A histidine on a helix of General stress protein 14, from Bifidobacterium, marks the site addressed here by a 113-residue nanobody. Every structure and binding outcome that follows is a computed prediction rather than a measurement.

The target sequence, possibly a single domain, is: MHTAVMVFHPNMAQSVANKALMQAAQSIGDQVTVRDMYALYPDFHVDVAHEQQLAMASDRIVFQFPLYWYSSPALLKQWQDDVLAPGWAYAGGHELAGKHLMLAVTTGGPEETYQFEGRQGVTMAQLLTPLQAVANRVGMIYDEPFIVHGAMDGLMTDTRLEEARTAYVQRLGD

The starting nanobody is: QVQLVESGGGLVQPGRSLRLSCAASGYTVSGKARAWYRQAPGKQRELVASIFSGDRLFYADSVKGRFTISRDNGKNTVYLQMNSLKPEDTAVYYCNVIVHDYWGQGTQVTVSS

Modelled complex:
Amino acid sequence: MHTAVMVFHPNMAQSVANKALMQAAQSIGDQVTVRDMYALYPDFHVDVAHEQQLAMASDRIVFQFPLYWYSSPALLKQWQDDVLAPGWAYAGGHELAGKHLMLAVTTGGPEETYQFEGRQGVTMAQLLTPLQAVANRVGMIYDEPFIVHGAMDGLMTDTRLEEARTAYVQRLGD
Amino acid sequence: QVQLVESGGGLVQPGRSLRLSCAASGYTVSGKARAWYRQAPGKQRELVASIFSGDRLFYADSVKGRFTISRDNGKNTVYLQMNSLKPEDTAVYYCNVIVHDYWGQGTQVTVSS
């Protein structure tokens, strides 16, 4: 199984959690390709043909991103709009059918705020439903999301960060 | 580290043929998906042809029927046979190992009277 980990963080130099997860994924070796998408496409001009070729050659795609305004950073949306084309991903196309989609999401706030009775008033599952619907529409298998909470304002300890790195490596090795 | 070396480019007249080669070293690319791209001055890089595991093939419409991608896994090499060349095929041709974003330095193909 080959996994493409596509990291969508607009300011990787200042990221703690997403940088650590990216480095952990890079440590796995040949079966995992790690791509820093904002470094590849700082002007949002996605190379559709190349992205489609990479997706076709992969068995699993991972969208790794920080949760921004209850959603993904803008480049992930641009990638979907450009790459998931009619005749290729849907509407007579099936190139992603049977491939796996996994989300690897970091949140600034702690886990308890993302519950029905919590401060946000919504669950992470509810917030990620649009991406689950994308997977369903293009015939991908939607894997359980990998979620790391509490990534801001000193909430992330070295111990929690190491646990997240280890869990991520184990999860990408499934 | 992977090194990809393209060769076989050159200057040819319209209607002639060229065969490009891309040898990989420092990494076994046998069975890995491979592609050829090209880039003319001032234009975006465009996909030309791909070969996937199981020898599934793709061709850009502009080259279909004229170009053929193939590989020799024993030599760790992918080929692009380019027949019936046209001036619009003039570009630098790059090979690529798709899942790893490994790119060669490119080989110039010039089709001119």

Residues are numbered sequentially along each chain, not by an antibody scheme. The target's histidine, H50, meets the binder's framework residues Y37 and W103, while the binder's R45 pairs with target D47. Among the binder's loops, CDR1 reaches target D30, CDR2 spans Q53, M56, A57 and E95, and CDR3 contacts both the helix and the strand residues H2, T33 and R35. Each substitution is made in the binder, on the best design so far.

The first design carries I98M, replacing a CDR3 isoleucine that rests against the target's Q53, L54 and A57. The predicted effect is a severe impairment. No reliable bound structure emerges, so the contacts offer no explanation, but flexible methionine may fit this helix surface less well than compact, branched isoleucine. The starting design is retained.

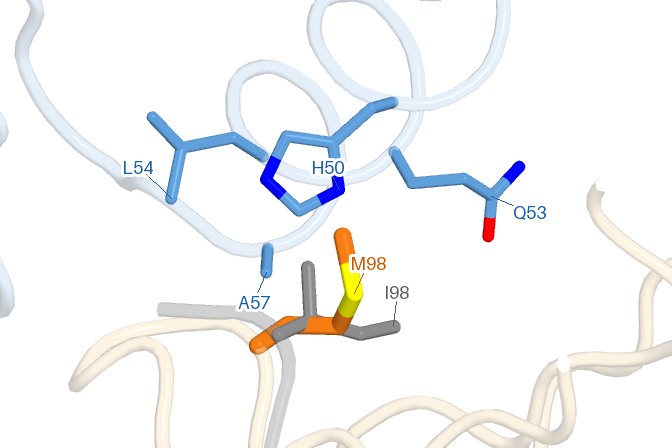
I98M beside target H50, Q53, L54 and A57, with the old side chain gray, the new one orange and target residues blue. These views use one predicted model apiece and draw its polar contacts as dashes; the discussion ignores those that don't recur across predictions.

The next design combines F58I and V99Q. F58, in CDR2, lies against target M56, while V99, in CDR3, touches H2 and A57 and hydrogen-bonds to T33 through its backbone. With these substitutions, the complex is predicted to form more readily. Both new residues keep their predecessors' partners, so the contacts do not explain the gain, and neither can be credited alone. This becomes the best design so far.

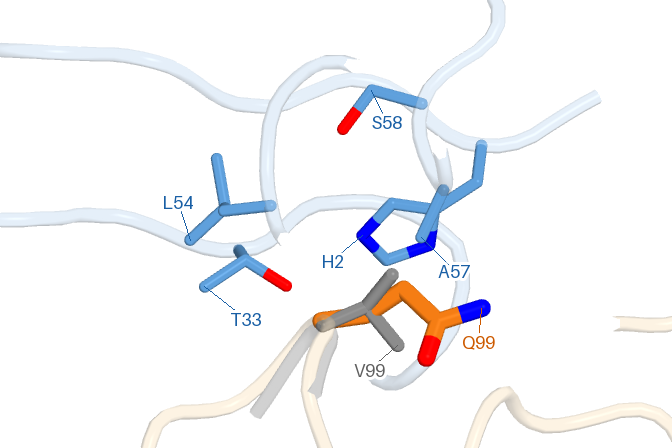
V99Q near target H2, T33, L54 and A57.

S50N and D101P are then introduced together. The binder's S50 hydrogen-bonds to target Q53, and its D101, in CDR3, forms a salt bridge with R35 and a hydrogen bond with H50. The pair sharply decreases predicted affinity. N50 still bonds to Q53, but P101 makes no lasting contact, and the binder's H100 loses its bond to T33. Removing the carboxylate is a plausible cause, although S50N may contribute. Neither is kept.

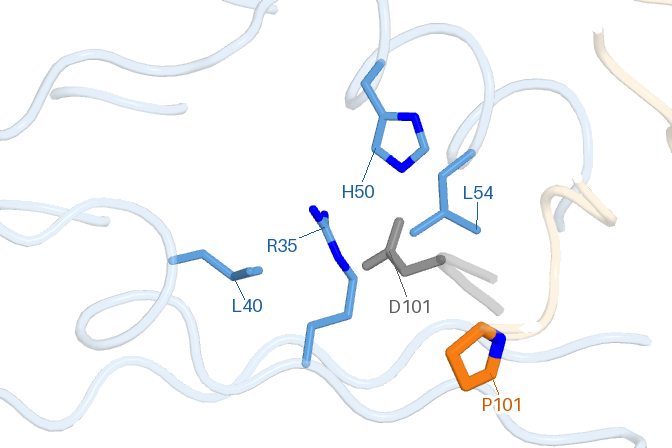
D101P near target R35, L40, H50 and L54.

A33P alters a CDR1 alanine that only grazes target A57. In this variant, modelled binding is stronger than in the best design so far. The proline settles against A57, and the binder's Q99 gains a hydrogen bond to that residue's backbone, although I98 leaves target L54 and H100 draws away from D30. Proline's ring probably adds nonpolar contact and may stiffen the loop. The best design so far now carries A33P, F58I and V99Q.

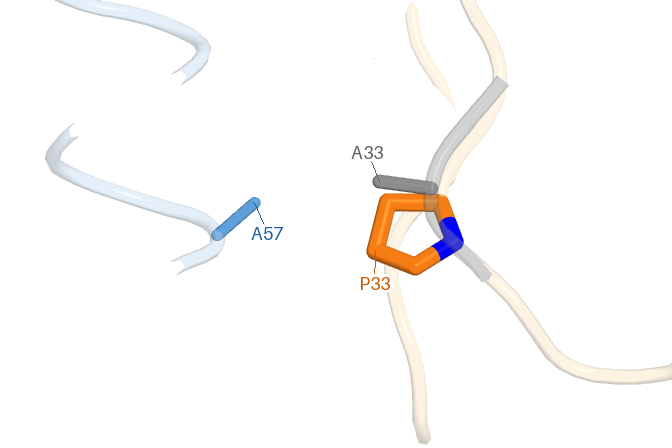
A33P beside target A57.

D101Y puts an aromatic ring in place of the aspartate that links target R35 and H50. The predicted outcome is a large loss of binding. Tyrosine leans on target L40 instead, and the binder's N96 picks up a hydrogen bond to H50, while its Y27 and F52 lose packing against D30 and Q53, respectively. The new contacts apparently cannot replace a charge pair with R35, and the aspartate stays.

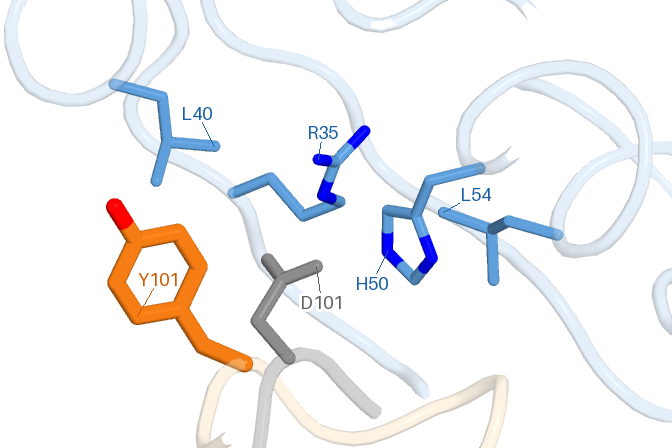
D101Y near target R35, L40, H50 and L54.

Another design joins Y27D with D101N. Y27, in CDR1, touches and hydrogen-bonds to target D30, while D101 holds R35 and H50. With both substitutions, predicted affinity falls steeply. N101 preserves the hydrogen bond to H50 but, being neutral, loses the salt bridge. D27 has no stable partner and may be repelled by D30, though the binder's H100 regains contact there. Either substitution could be responsible, and both are dropped.

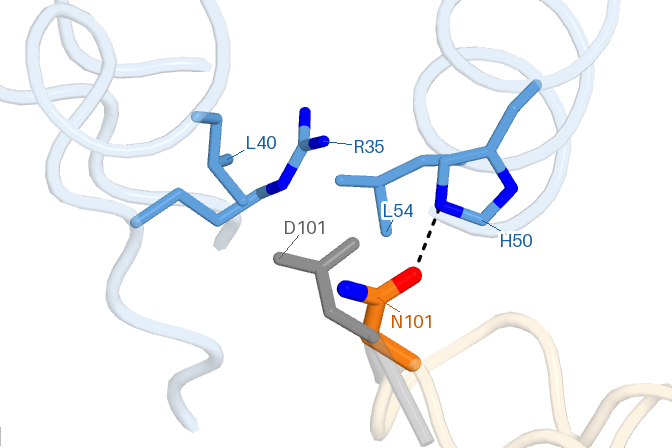
D101N near target R35, L40, H50 and L54.

R56K comes next, together with Q99V. The binder's R56, in CDR2, forms a salt bridge with target E95, and Q99 touches H2 and A57 and bonds to T33 and the A57 backbone. The prediction for the pair is an impairment. Lysine keeps the salt bridge. Valine loses the bond to A57, despite new backbone hydrogen bonds from position 99 to H2 and from the binder's H100 to D30. That loss may matter, but this design cannot separate the substitutions, and neither is adopted.

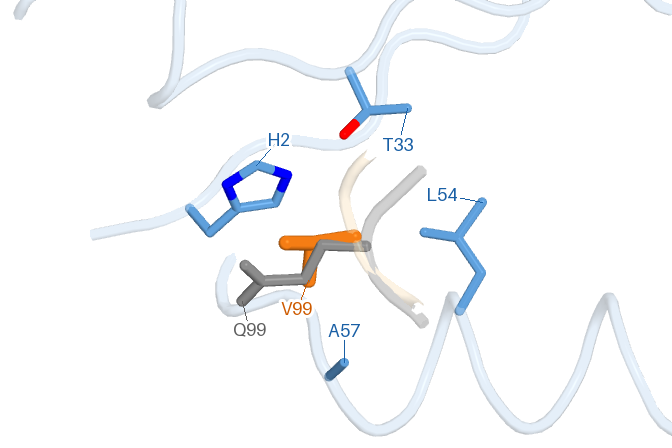
Q99V near target H2, T33, L54 and A57.

H100Q replaces a CDR3 histidine that now only brushes target D30, T33 and H50. The complex is expected to form about as readily as before. Glutamine bonds to the backbone of D30, while the binder's Y37 loses its hydrogen bond to H50, and the two effects may cancel. H100 is retained.

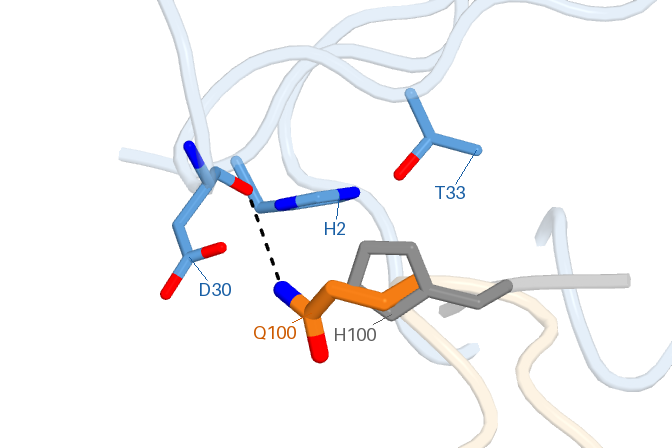
H100Q near target H2, D30 and T33.

R56P and D101K change the binder's salt-bridge partners for target E95 and R35, respectively. Together they greatly decrease predicted affinity, and the model cannot place the binder reliably. Proline cannot pair with E95, and lysine would bring a positive charge toward R35, so either is a plausible cause. The pair is discarded.

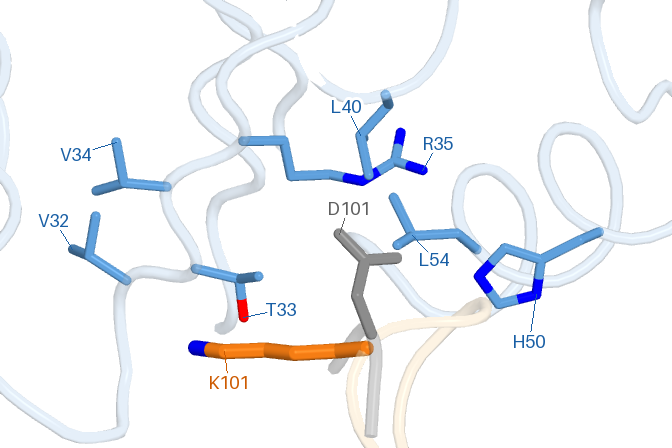
D101K, laid onto the earlier design's pose, near target T33, R35, L40 and H50.

D55E lengthens a CDR2 aspartate that has no persistent contact with the target. In this variant, computed binding is about as strong as in the best design so far. Glutamate likewise finds no partner, and conserving the charge away from the interface probably changes little. D55 remains.

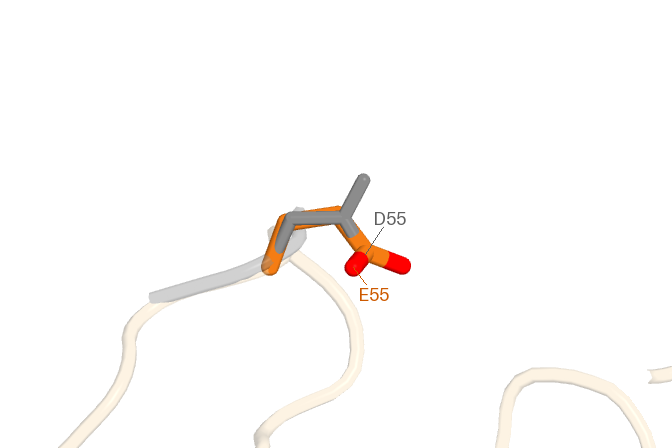
D55E, with no target residue close enough to be drawn.

Q99V is then made alone, removing the glutamine that touches target H2 and A57 and bonds to T33 and the A57 backbone. The predicted outcome is a loss of binding. Valine maintains the packing and the backbone bond to T33, and the binder's H100 returns to D30, but the hydrogen bond to A57 disappears. This isolates a benefit of glutamine when P33 is present, probably because its amide reaches a backbone group that valine cannot bond to. Q99 is kept.

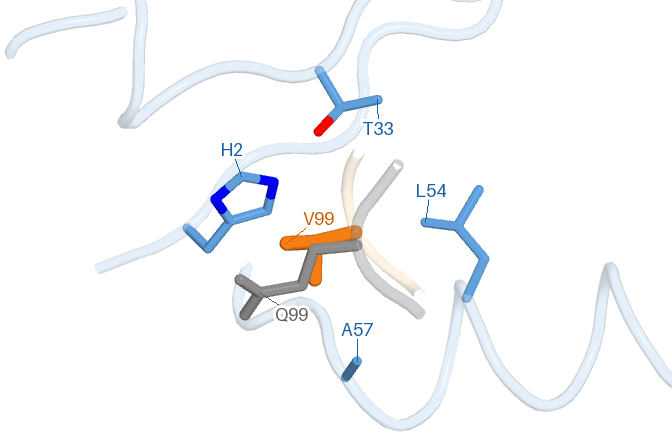
The single substitution Q99V near target H2, T33, L54 and A57.

F52V is paired with D101S. F52, in CDR2, covers target Q53, M56 and A57, while D101 engages R35 and H50. With these smaller side chains, predicted affinity drops heavily, and no dependable complex is obtained. Valine would cover less of the helix and serine lacks the charge to pair with R35, but their separate costs are unknown. Neither is carried forward.

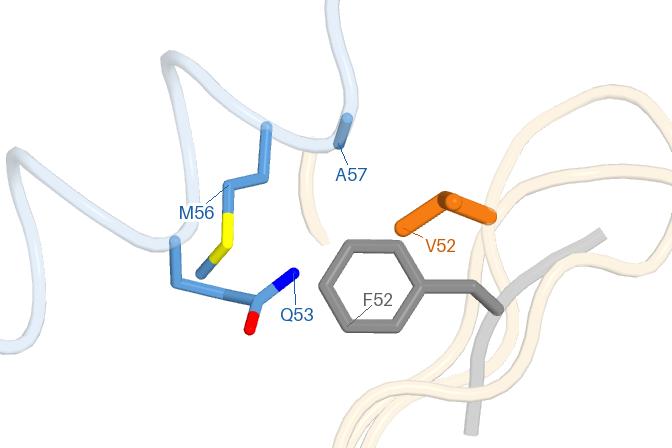
F52V beside target Q53, M56 and A57.

N96H enlarges a CDR3 residue that makes only slight contact with target H50. The prediction is essentially no change in binding. The new histidine stays just as peripheral. The binder's H100 regains contact with D30, perhaps offsetting the separation of Y37 from target H50 and of F52 from Q53. The best design so far is unchanged.

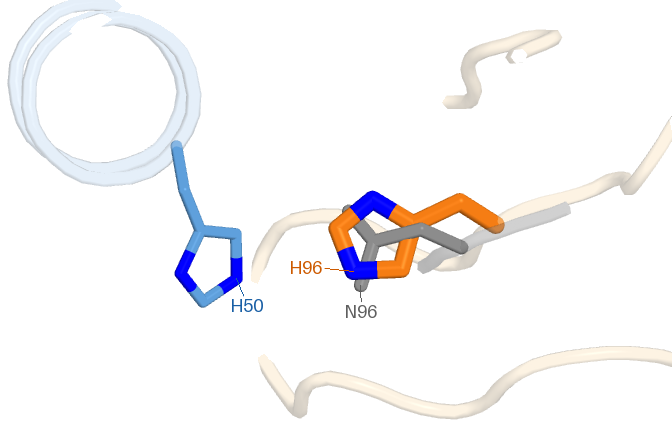
N96H beside target H50.

D101E adds a methylene group to the acid that bridges target R35 and H50. With this substitution, the complex is predicted to form less readily. Glutamate keeps both the salt bridge and the hydrogen bond, and also lies against R35, so no lost contact accounts for the decline. The longer chain may be more costly to hold in position. Its penalty is smaller than tyrosine's, suggesting that charge matters and length refines the fit. D101 stays.

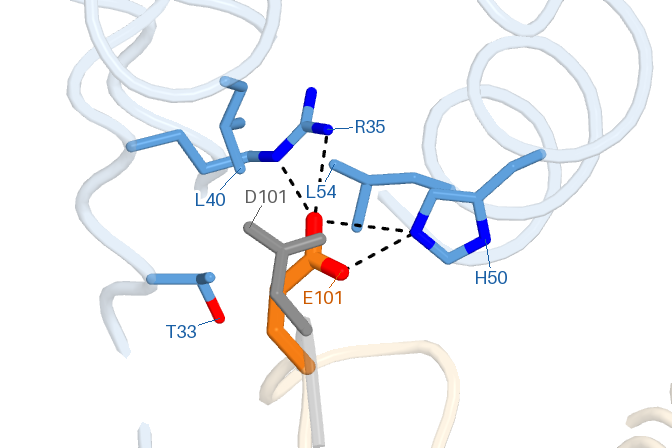
D101E near target R35, L40, H50 and L54.

S50D and Q99N alter the binder's serine that bonds to target Q53 and its glutamine that contacts H2, T33 and A57. The combination markedly decreases predicted affinity and yields no trustworthy arrangement of the chains. Aspartate might bury an unpaired charge, and asparagine might fall short of the A57 backbone, but neither idea is tested separately. Both are set aside.

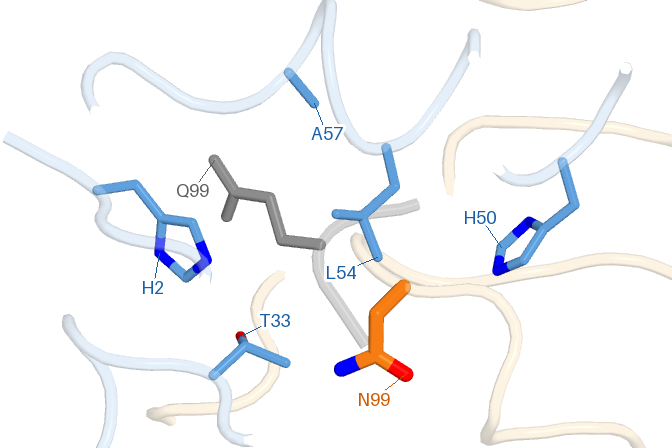
Q99N, laid onto the earlier design's pose, near target H2, T33 and A57.

P33L and D101G replace the proline resting on target A57 and the aspartate bound to R35 and H50. In this variant, modelled binding is far weaker than in the best design so far, and the binder's placement is uncertain. Leucine may crowd A57, while glycine removes the carboxylate and may loosen CDR3. Either could explain the result, and neither is retained.

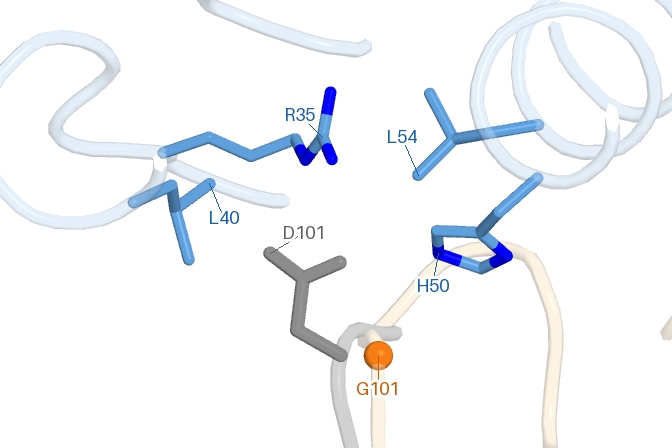
D101G, laid onto the earlier design's pose, near target R35, L40, H50 and L54.

The best design overall carries A33P, F58I and V99Q. Its interface is modelled with confidence, and it is predicted to bind far better than the starting nanobody.

Its sequence is: QVQLVESGGGLVQPGRSLRLSCAASGYTVSGKPRAWYRQAPGKQRELVASIFSGDRLIYADSVKGRFTISRDNGKNTVYLQMNSLKPEDTAVYYCNVIQHDYWGQGTQVTVSS

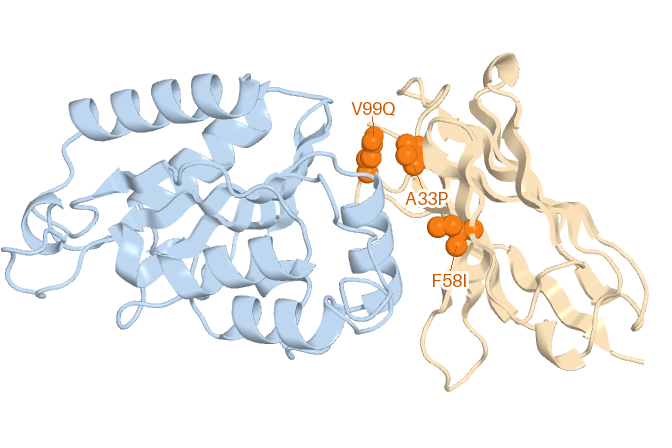
The final complex, with the target pale blue, the binder pale orange and the side chains that differ from the start as orange spheres.

The predictions favor a short acid at binder position 101, facing target R35 and H50. Every design lacking this aspartate fares worse, although only tyrosine and glutamate are tested alone. Around target A57, they favor proline at binder position 33, branched isoleucine at 98 and glutamine at 99, combining close nonpolar contact with a hydrogen bond to the target's backbone. Methionine at 98 and valine at 99 are best avoided.

The binder's Y27, S50, F52 and R56 are changed only in pairs, so the case for keeping an aromatic near target D30, a small polar group at Q53, a ring over the helix and a positive charge at E95 is weaker. Its K32, Y37, R45, L47 and W103 contribute contacts but remain untested, and I58 is never assessed alone. Positions 55, 96 and 100 tolerate the substitutions tried, with little predicted gain or loss.